# Nanobody variants against Vibrio cholerae acylphosphatase

This site on the acylphosphatase of Vibrio cholerae serotype O1 poses a problem of mixed chemistry. Leucine and aromatic side chains share a helical surface with glutamates and a glutamine, next to a strand bearing arginines. A binder has to cover the nonpolar groups while compensating any polar group that it takes away from water.

The target sequence is: MEKQCSKFIVSGHVQGVGFRYHTSHQGLKLGLTGYAKNLNNGDVEVVACGTPERLEELYLWLQEGPKTASVRQVRRLSSELEHDYQGFEIL

The starting nanobody is: QLQLVESGGGLVQAGGSMRLSCAASRNFSSYVVGWHRQAPGKQRELVAKIKGGRYDYADSVKGRFTISRDNTKNTVYLQMNSLKVEDTAVYYCAALWIASGKGYWGQGTQVTVSS

Predicted structure:
């Protein structure tokens, strides 16, 4: 069991367009836990925890997001310390 | 299931050129396709992608790399020019089926740029 957490910072037209809702849905569909959180600068912070394979699948999806969003960039940050998130929350 | 197989990697001197190919097991004209890379000790990062008629490149490769697709051969290419040592990485082909959100990765091909 190779559980990890990754943090992604998503920039573009990504707030107010359903991005966090669809990210939570996609994350749960992939068996990931974590959260999607609006940041004050207009970005969305996504933390996801699960297997490395599933994290790479989420990363690929985040490059596009839902049709209502326009993603410019997804920055990956160093893996966060392990946390026990119960679901995939919208913050 | 979509299978992706990369080829064309290897050793090249800085300033040189190299072309990567990614063969898909079936028609992928409706997919978002692209190349990603992972340098030793770093996270995998987007290099270039094609969505419909739109092309996007990472800032670090703009003007040096060109992505293209041949749908009749089910193949996506990455032409890499003016290569730098920092371009050294495993390069992965990726495809995303937008309707389902399902993504696919190839096995990767090593590119090593020597000074």
């Amino acid at each position: 069991m190779e559980k990890q957490c990754s943090k992604f910072i998503v920039s573009g037209h990504v707030q107010g367009v359903g991005f966090r809702y669809h990210t939570s849905h996609q994350g749960l569909k992939l068996g990931l836990t974590g959260y999607a959180k609006n940041l004050n600068n207009g970005d969305v912070e996504v933390v996801a925890c699960g297997t490395p394979e599933r994290l790479e699948e989420l990363y690929l999806w985040l490059q596009e997001g839902p049709k209502t969003a326009s993603v410019r960039q997804v920055r990956r940050l160093s893996s966060e310390l392990e946390h026990d998130y119960q679901g995939f929350e919208i913050l | 299931q979509l299978q992706l197989v990369e080829s064309g990697g290897g050793l090249v001197q800085a300033g040189g050129s190299m072309r990567l190919s990614c063969a898909a097991s079936r028609n992928f004209s409706s997919y978002v396709v692209g190349w990603h890379r992972q340098a030793p000790g770093k996270q995998r990062e987007l290099v270039a992608k094609i969505k419909g008629g739109r092309y996007d490149y990472a800032d670090s490769v703009k003007g040096r790399f060109t992505i293209s697709r041949d749908n009749t051969k089910n193949t996506v290419y990455l032409q890499m020019n003016s290569l730098k040592v920092e371009d050294t990485a495993v390069y992965y082909c990726a495809a995303l089926w937008i309707a389902s959100g399902k993504g696919y990765w190839g096995q990767g091909t090593q590119v090593t740029v020597s000074s």

All structures and outcomes here are computed predictions, and none has been checked by experiment. Residues are numbered sequentially along each chain, not by an antibody scheme.

In the starting design, binder A94, L96 and W105 cover target L60, and L96 also reaches W61. Target E64 lies against binder V32 and L96 and forms salt bridges with K49 and K51. Binder Q43 rests on target R76, while CDR3 makes polar contacts with target Q26, K29 and E57. Each design is built on and compared with the template, the best design so far.

## 1. V32L

V32L in CDR1 leaves predicted binding essentially unchanged. Valine touches target E64, and the longer leucine reaches Q63 as well. Elsewhere, binder R44 gains a backbone hydrogen bond to target R76, but binder K49 loses its salt bridge and CDR3 its hydrogen bonds to target Q26 and K29. Gains and losses may cancel, and the start remains the template.

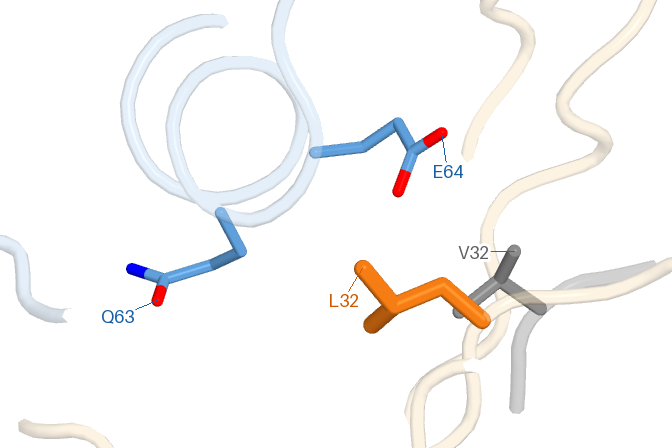
V32L beside target Q63 and E64, with the old side chain in gray, the new one in orange and target residues in blue. Throughout, dashed lines are the polar contacts of just the one model drawn; some don't hold up in repeat predictions, and the text doesn't count them.

## 2. D56N

With D56N in CDR2, the design scores level with the template. The edit removes a negative charge while keeping the side chain's shape, and neither residue holds a contact with the target. New packing of binder H36 on target Q63 and binder W105 on target Y59 brings no evident benefit, and the edit is dropped.

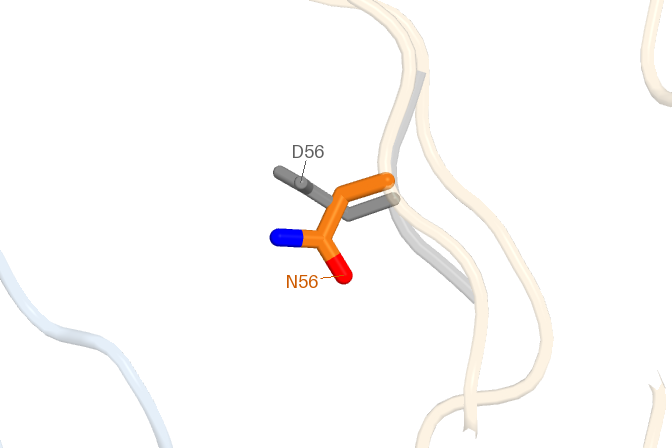
D56N, with no target residue near enough to be shown.

## 3. V32L/K51A/Y55I/G103A

The combination V32L/K51A/Y55I/G103A is predicted to impair binding severely. No reliable pose emerges, so only the old contacts can be read. Alanine cannot replace the salt bridge from binder K51 to target E64, and G103A adds a methyl where CDR3 grazes target E57 and L60. Binder Y55 has no lasting contact, and V32L is tolerated alone. K51A and G103A are therefore plausible causes, though neither is isolated. The template stands.

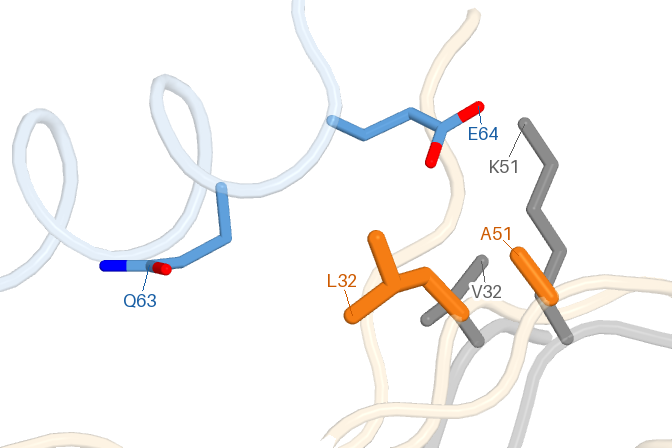
V32L and K51A with target Q63 and E64.

## 4. V32R/Y55I/W97D/I98L

Predicted affinity stays about the same with V32R/Y55I/W97D/I98L. Where valine only touches target E64, arginine adds a salt bridge to it and hydrogen bonds to the backbone of L60 and Q63. Binder L98 also reaches E64, while positions 55 and 97 stay unengaged. However, binder K49 loses its own bridge to E64, and binder L96 leaves target L60. Arginine may simply exchange one charge pair for another. None of the edits is kept.

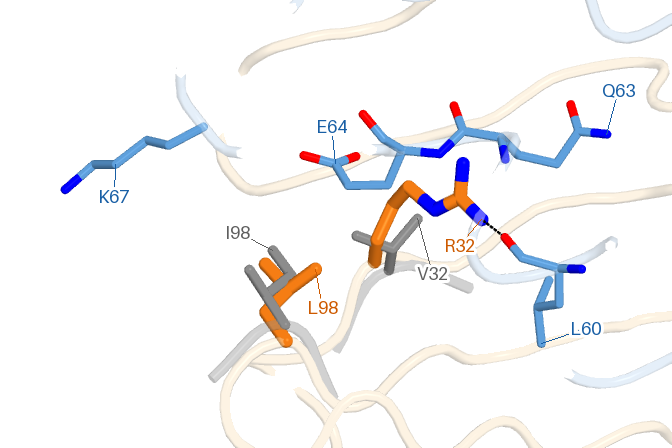
V32R and I98L with target L60, Q63, E64 and K67.

## 5. V32F

V32F makes no appreciable difference to predicted binding. The ring lies against target E64, as valine does. Binder W105 gains a hydrogen bond to the backbone of target E56, while CDR3 gives up its bonds to target Q26 and K29 and some packing on L60. Position 32 appears to accept bulk without rewarding it, and the template keeps valine.

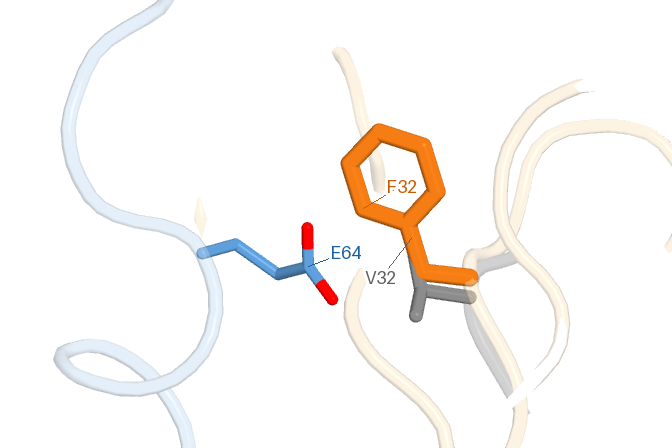
V32F next to target E64.

## 6. A94W/I98Y/G101D/G103N

The CDR3 edits A94W/I98Y/G101D/G103N score far below the template and are discarded. The complex cannot be modelled with confidence. In the template, the small binder A94 sits against target L60, where tryptophan may not fit. Binder G101 bonds through its backbone to target Q26 and G103 skims the helix, so replacing these glycines could strain or crowd the loop. I98 has no stable contact. No single edit can be blamed.

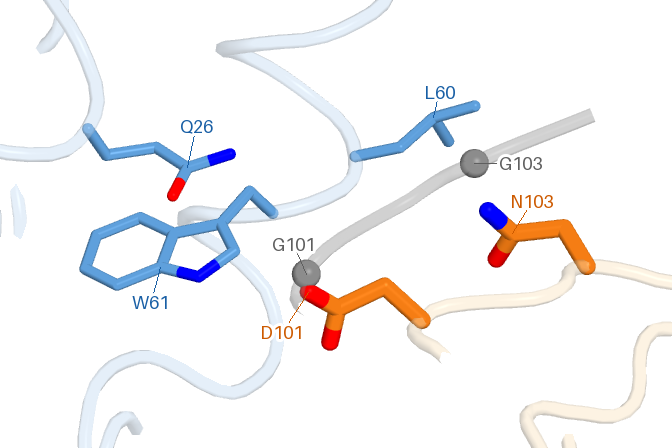
G101D and G103N with target Q26, L60 and W61.

## 7. F28L/V32L/W97D/I98L

F28L/V32L/W97D/I98L is predicted to improve binding, and this design becomes the template. Binder L32 extends its packing from target E64 to Q63, and L98 meets E64 where isoleucine makes no lasting contact. Positions 28 and 97 stay off the interface. As in design 1, binder R44 gains a bond to target R76, while the K49 salt bridge and the CDR3 bonds to target Q26 and K29 disappear.

Closer packing around E64 may help, but the contacts do not fully explain the gain. V32L is neutral alone, W97D/I98L appears in the neutral design 4, and F28L is not tested separately, so the credit belongs to the set.

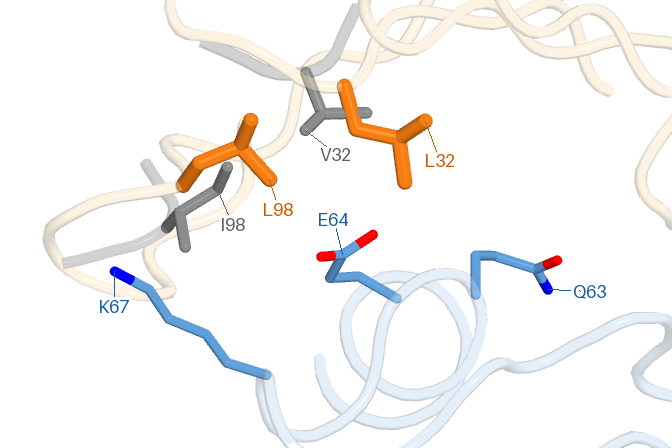
V32L and I98L with target Q63, E64 and K67.

## 8. G53E

G53E in CDR2 scores slightly above the template and is carried forward. Neither glycine nor glutamate makes a persistent contact with the target, so the contacts do not account for this small gain. A less flexible loop or a longer-range charge effect is possible.

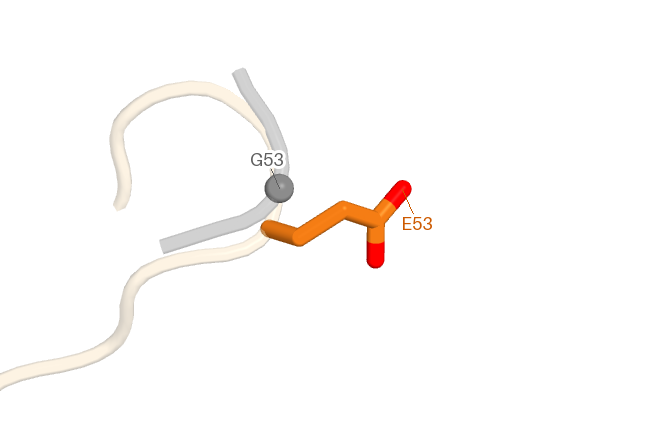
G53E, with no target residue within drawing distance.

## 9. K49Q

Predicted affinity is much higher with K49Q in CDR2, which joins the template. The lysine, by now without its salt bridge, donates a hydrogen bond to the backbone of target Q63, whereas glutamine simply rests against that residue. Binder K51 now gains hydrogen bonds to the backbone of target Q63 and V71, and binder Q43 gains one to target S6.

A likely reading is that the neighbouring lysines compete for the same cluster of oxygen atoms. A neutral residue at 49 would relieve their repulsion and let K51 engage the backbone carbonyls along with E64. An edit can thus act through the contacts it allows a neighbour to make.

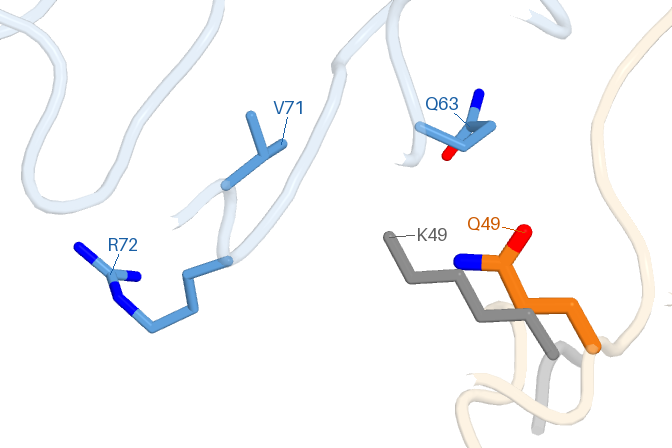
K49Q with target Q63, V71 and R72.

## 10. Y104F

Predicted binding is effectively unchanged by Y104F in CDR3. With or without its hydroxyl, the ring only brushes target L60, which suggests that the hydroxyl contributes little. Binder R54 loses a hydrogen bond to the backbone of target R72 at no apparent cost. The template retains tyrosine.

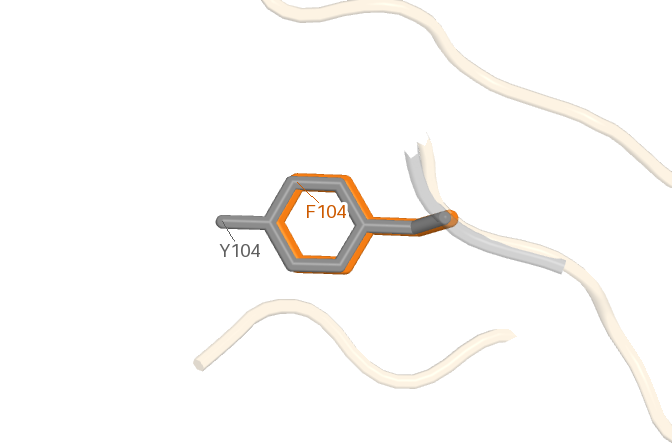
Y104F, with no target residue close enough to appear.

## 11. Q49K/K51L/E53R/G103A

With Q49K/K51L/E53R/G103A, predicted binding is greatly reduced, and the template stays as it is. The pose shifts. The restored binder K49 bonds to the backbone of target Q63 and pairs with E64, but L51 keeps only packing on E64, losing the lysine's salt bridge and backbone bonds. Binder R53 remains unengaged, A103 picks up target E57, and binder Q43 lets go of target S6. Lysine at 49 seems unable to stand in for lysine at 51, although the simultaneous edits obscure the cause.

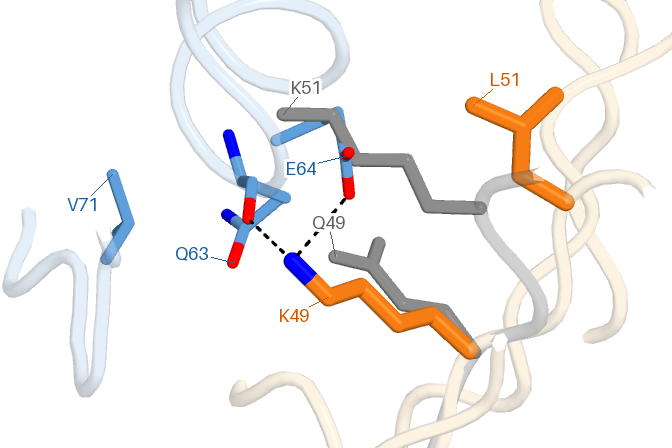
K51L and Q49K with target Q63, E64 and V71, the old binder superimposed on the new pose.

## 12. G101V

G101V in CDR3 scores on a par with the template and is not adopted. Glycine lies at the edge of contact with target Q26 and W61, and valine settles against the W61 ring. That nonpolar gain may be offset elsewhere, since binder Q43 loses its bond to target S6 and binder K51 its salt bridge to target E64.

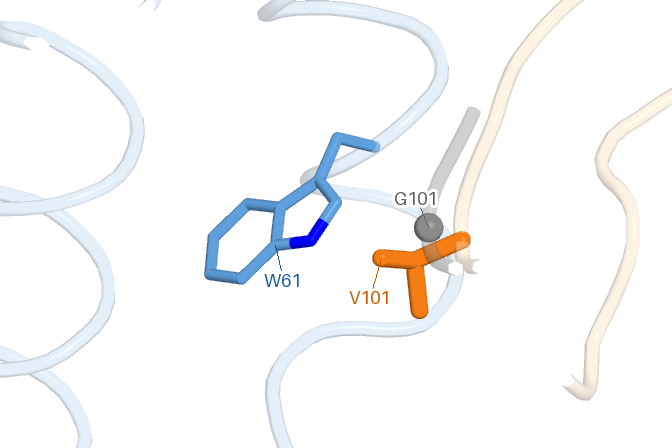
G101V beside target W61.

## 13. Y104V

Y104V leaves predicted affinity about where it is. Valine, like tyrosine, makes only glancing contact with target L60. Binder K102 comes near the like-charged target K29 without a clear penalty. Together with design 10, this suggests that position 104 needs neither the hydroxyl nor the ring. The edit is not kept.

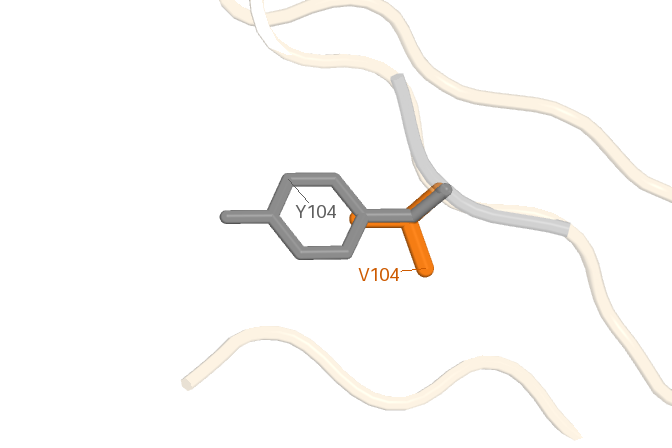
Y104V, with no target residue in range to be drawn.

## 14. K51L

On its own, K51L in CDR2 is predicted to impair binding sharply. The lysine packs against target E64, pairs with its charge and donates hydrogen bonds to the backbone of Q63 and V71. Leucine has neither a charge nor a side-chain donor and scarcely reaches E64. Binder L32 also loses its packing there. A new salt bridge from binder R44 to target E56 evidently does not compensate, so K51 stays.

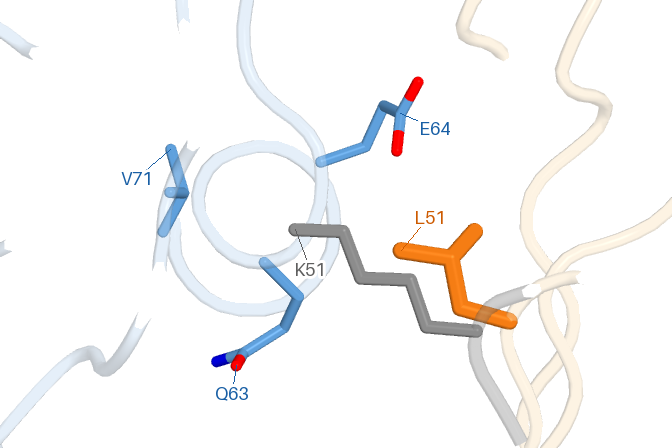
K51L with target Q63, E64 and V71.

## 15. K51V

K51V gives a far lower predicted affinity than the template and is set aside. The shorter, branched valine likewise forfeits the polar contacts and hardly meets target E64. Binder L32 again leaves E64, and binder R54 loses its bond to the backbone of target R72. Similar results with leucine and valine suggest that this spot calls for lysine's reach and charged tip.

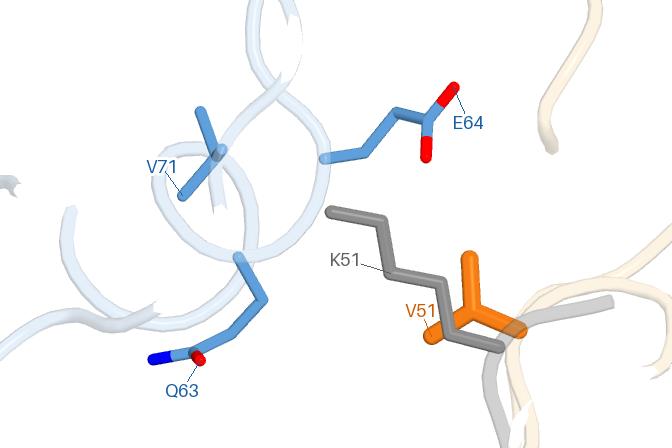
K51V with target Q63, E64 and V71.

## 16. L98Y

L98Y in CDR3 is neutral for predicted binding. Tyrosine preserves leucine's packing on target E64 and adds a backbone hydrogen bond to target K67, while binder Q43 loses contact with target S78. The position seems to have room for a ring but no need of one, and leucine is retained.

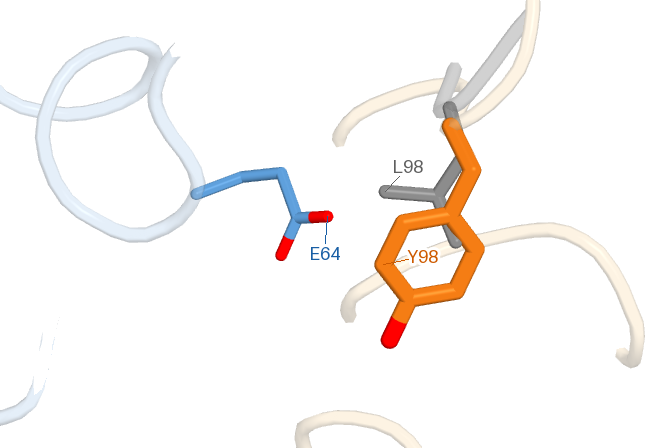
L98Y next to target E64.

## The resulting design and what the target wants

The best design overall is design 9, which carries F28L/V32L/K49Q/G53E/W97D/I98L. It scores far above the start, and its interface is modelled with confidence.

Its sequence is: QLQLVESGGGLVQAGGSMRLSCAASRNLSSYLVGWHRQAPGKQRELVAQIKGERYDYADSVKGRFTISRDNTKNTVYLQMNSLKVEDTAVYYCAALDLASGKGYWGQGTQVTVSS

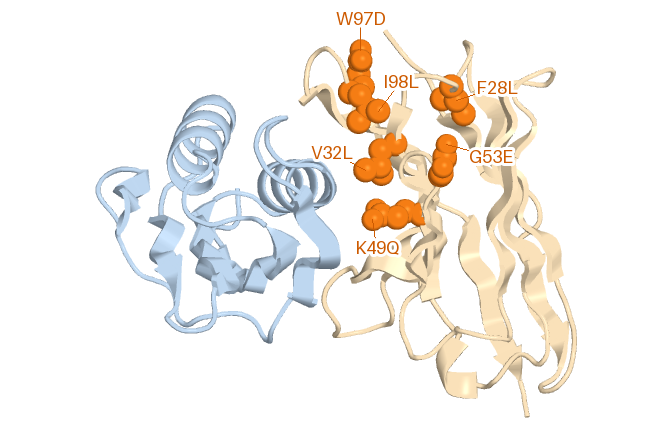
The whole final complex, with the target in pale blue, the binder in pale orange and side chains that differ from the start as orange spheres.

The predictions favor a polar anchor beside a nonpolar patch. The anchor is binder K51, which engages target E64 and the backbone of Q63 and V71, and it does best with neutral glutamine at 49. Binder L32, L96 and L98 pack around E64, while binder A94, L96 and W105 cover target L60. The framework extends the interface, with binder H36 and L46 on target Y59, R44 on target E56 and R76, and Q43 on target S6 and R76 through S79. Binder R54 adds bonds to the backbone of target V71 and R72. These framework residues, R54 and L96 are never varied, so their roles rest on modelled contacts alone.

Binder positions 32, 56, 98, 101 and 104 tolerate the single edits tried but gain nothing clear from them. The predictions argue against an aliphatic residue at 51 and against a second lysine at 49. More tentatively, because the evidence comes from combined edits, they favor keeping alanine at 94 and glycine at 103, where added bulk may crowd the target helix.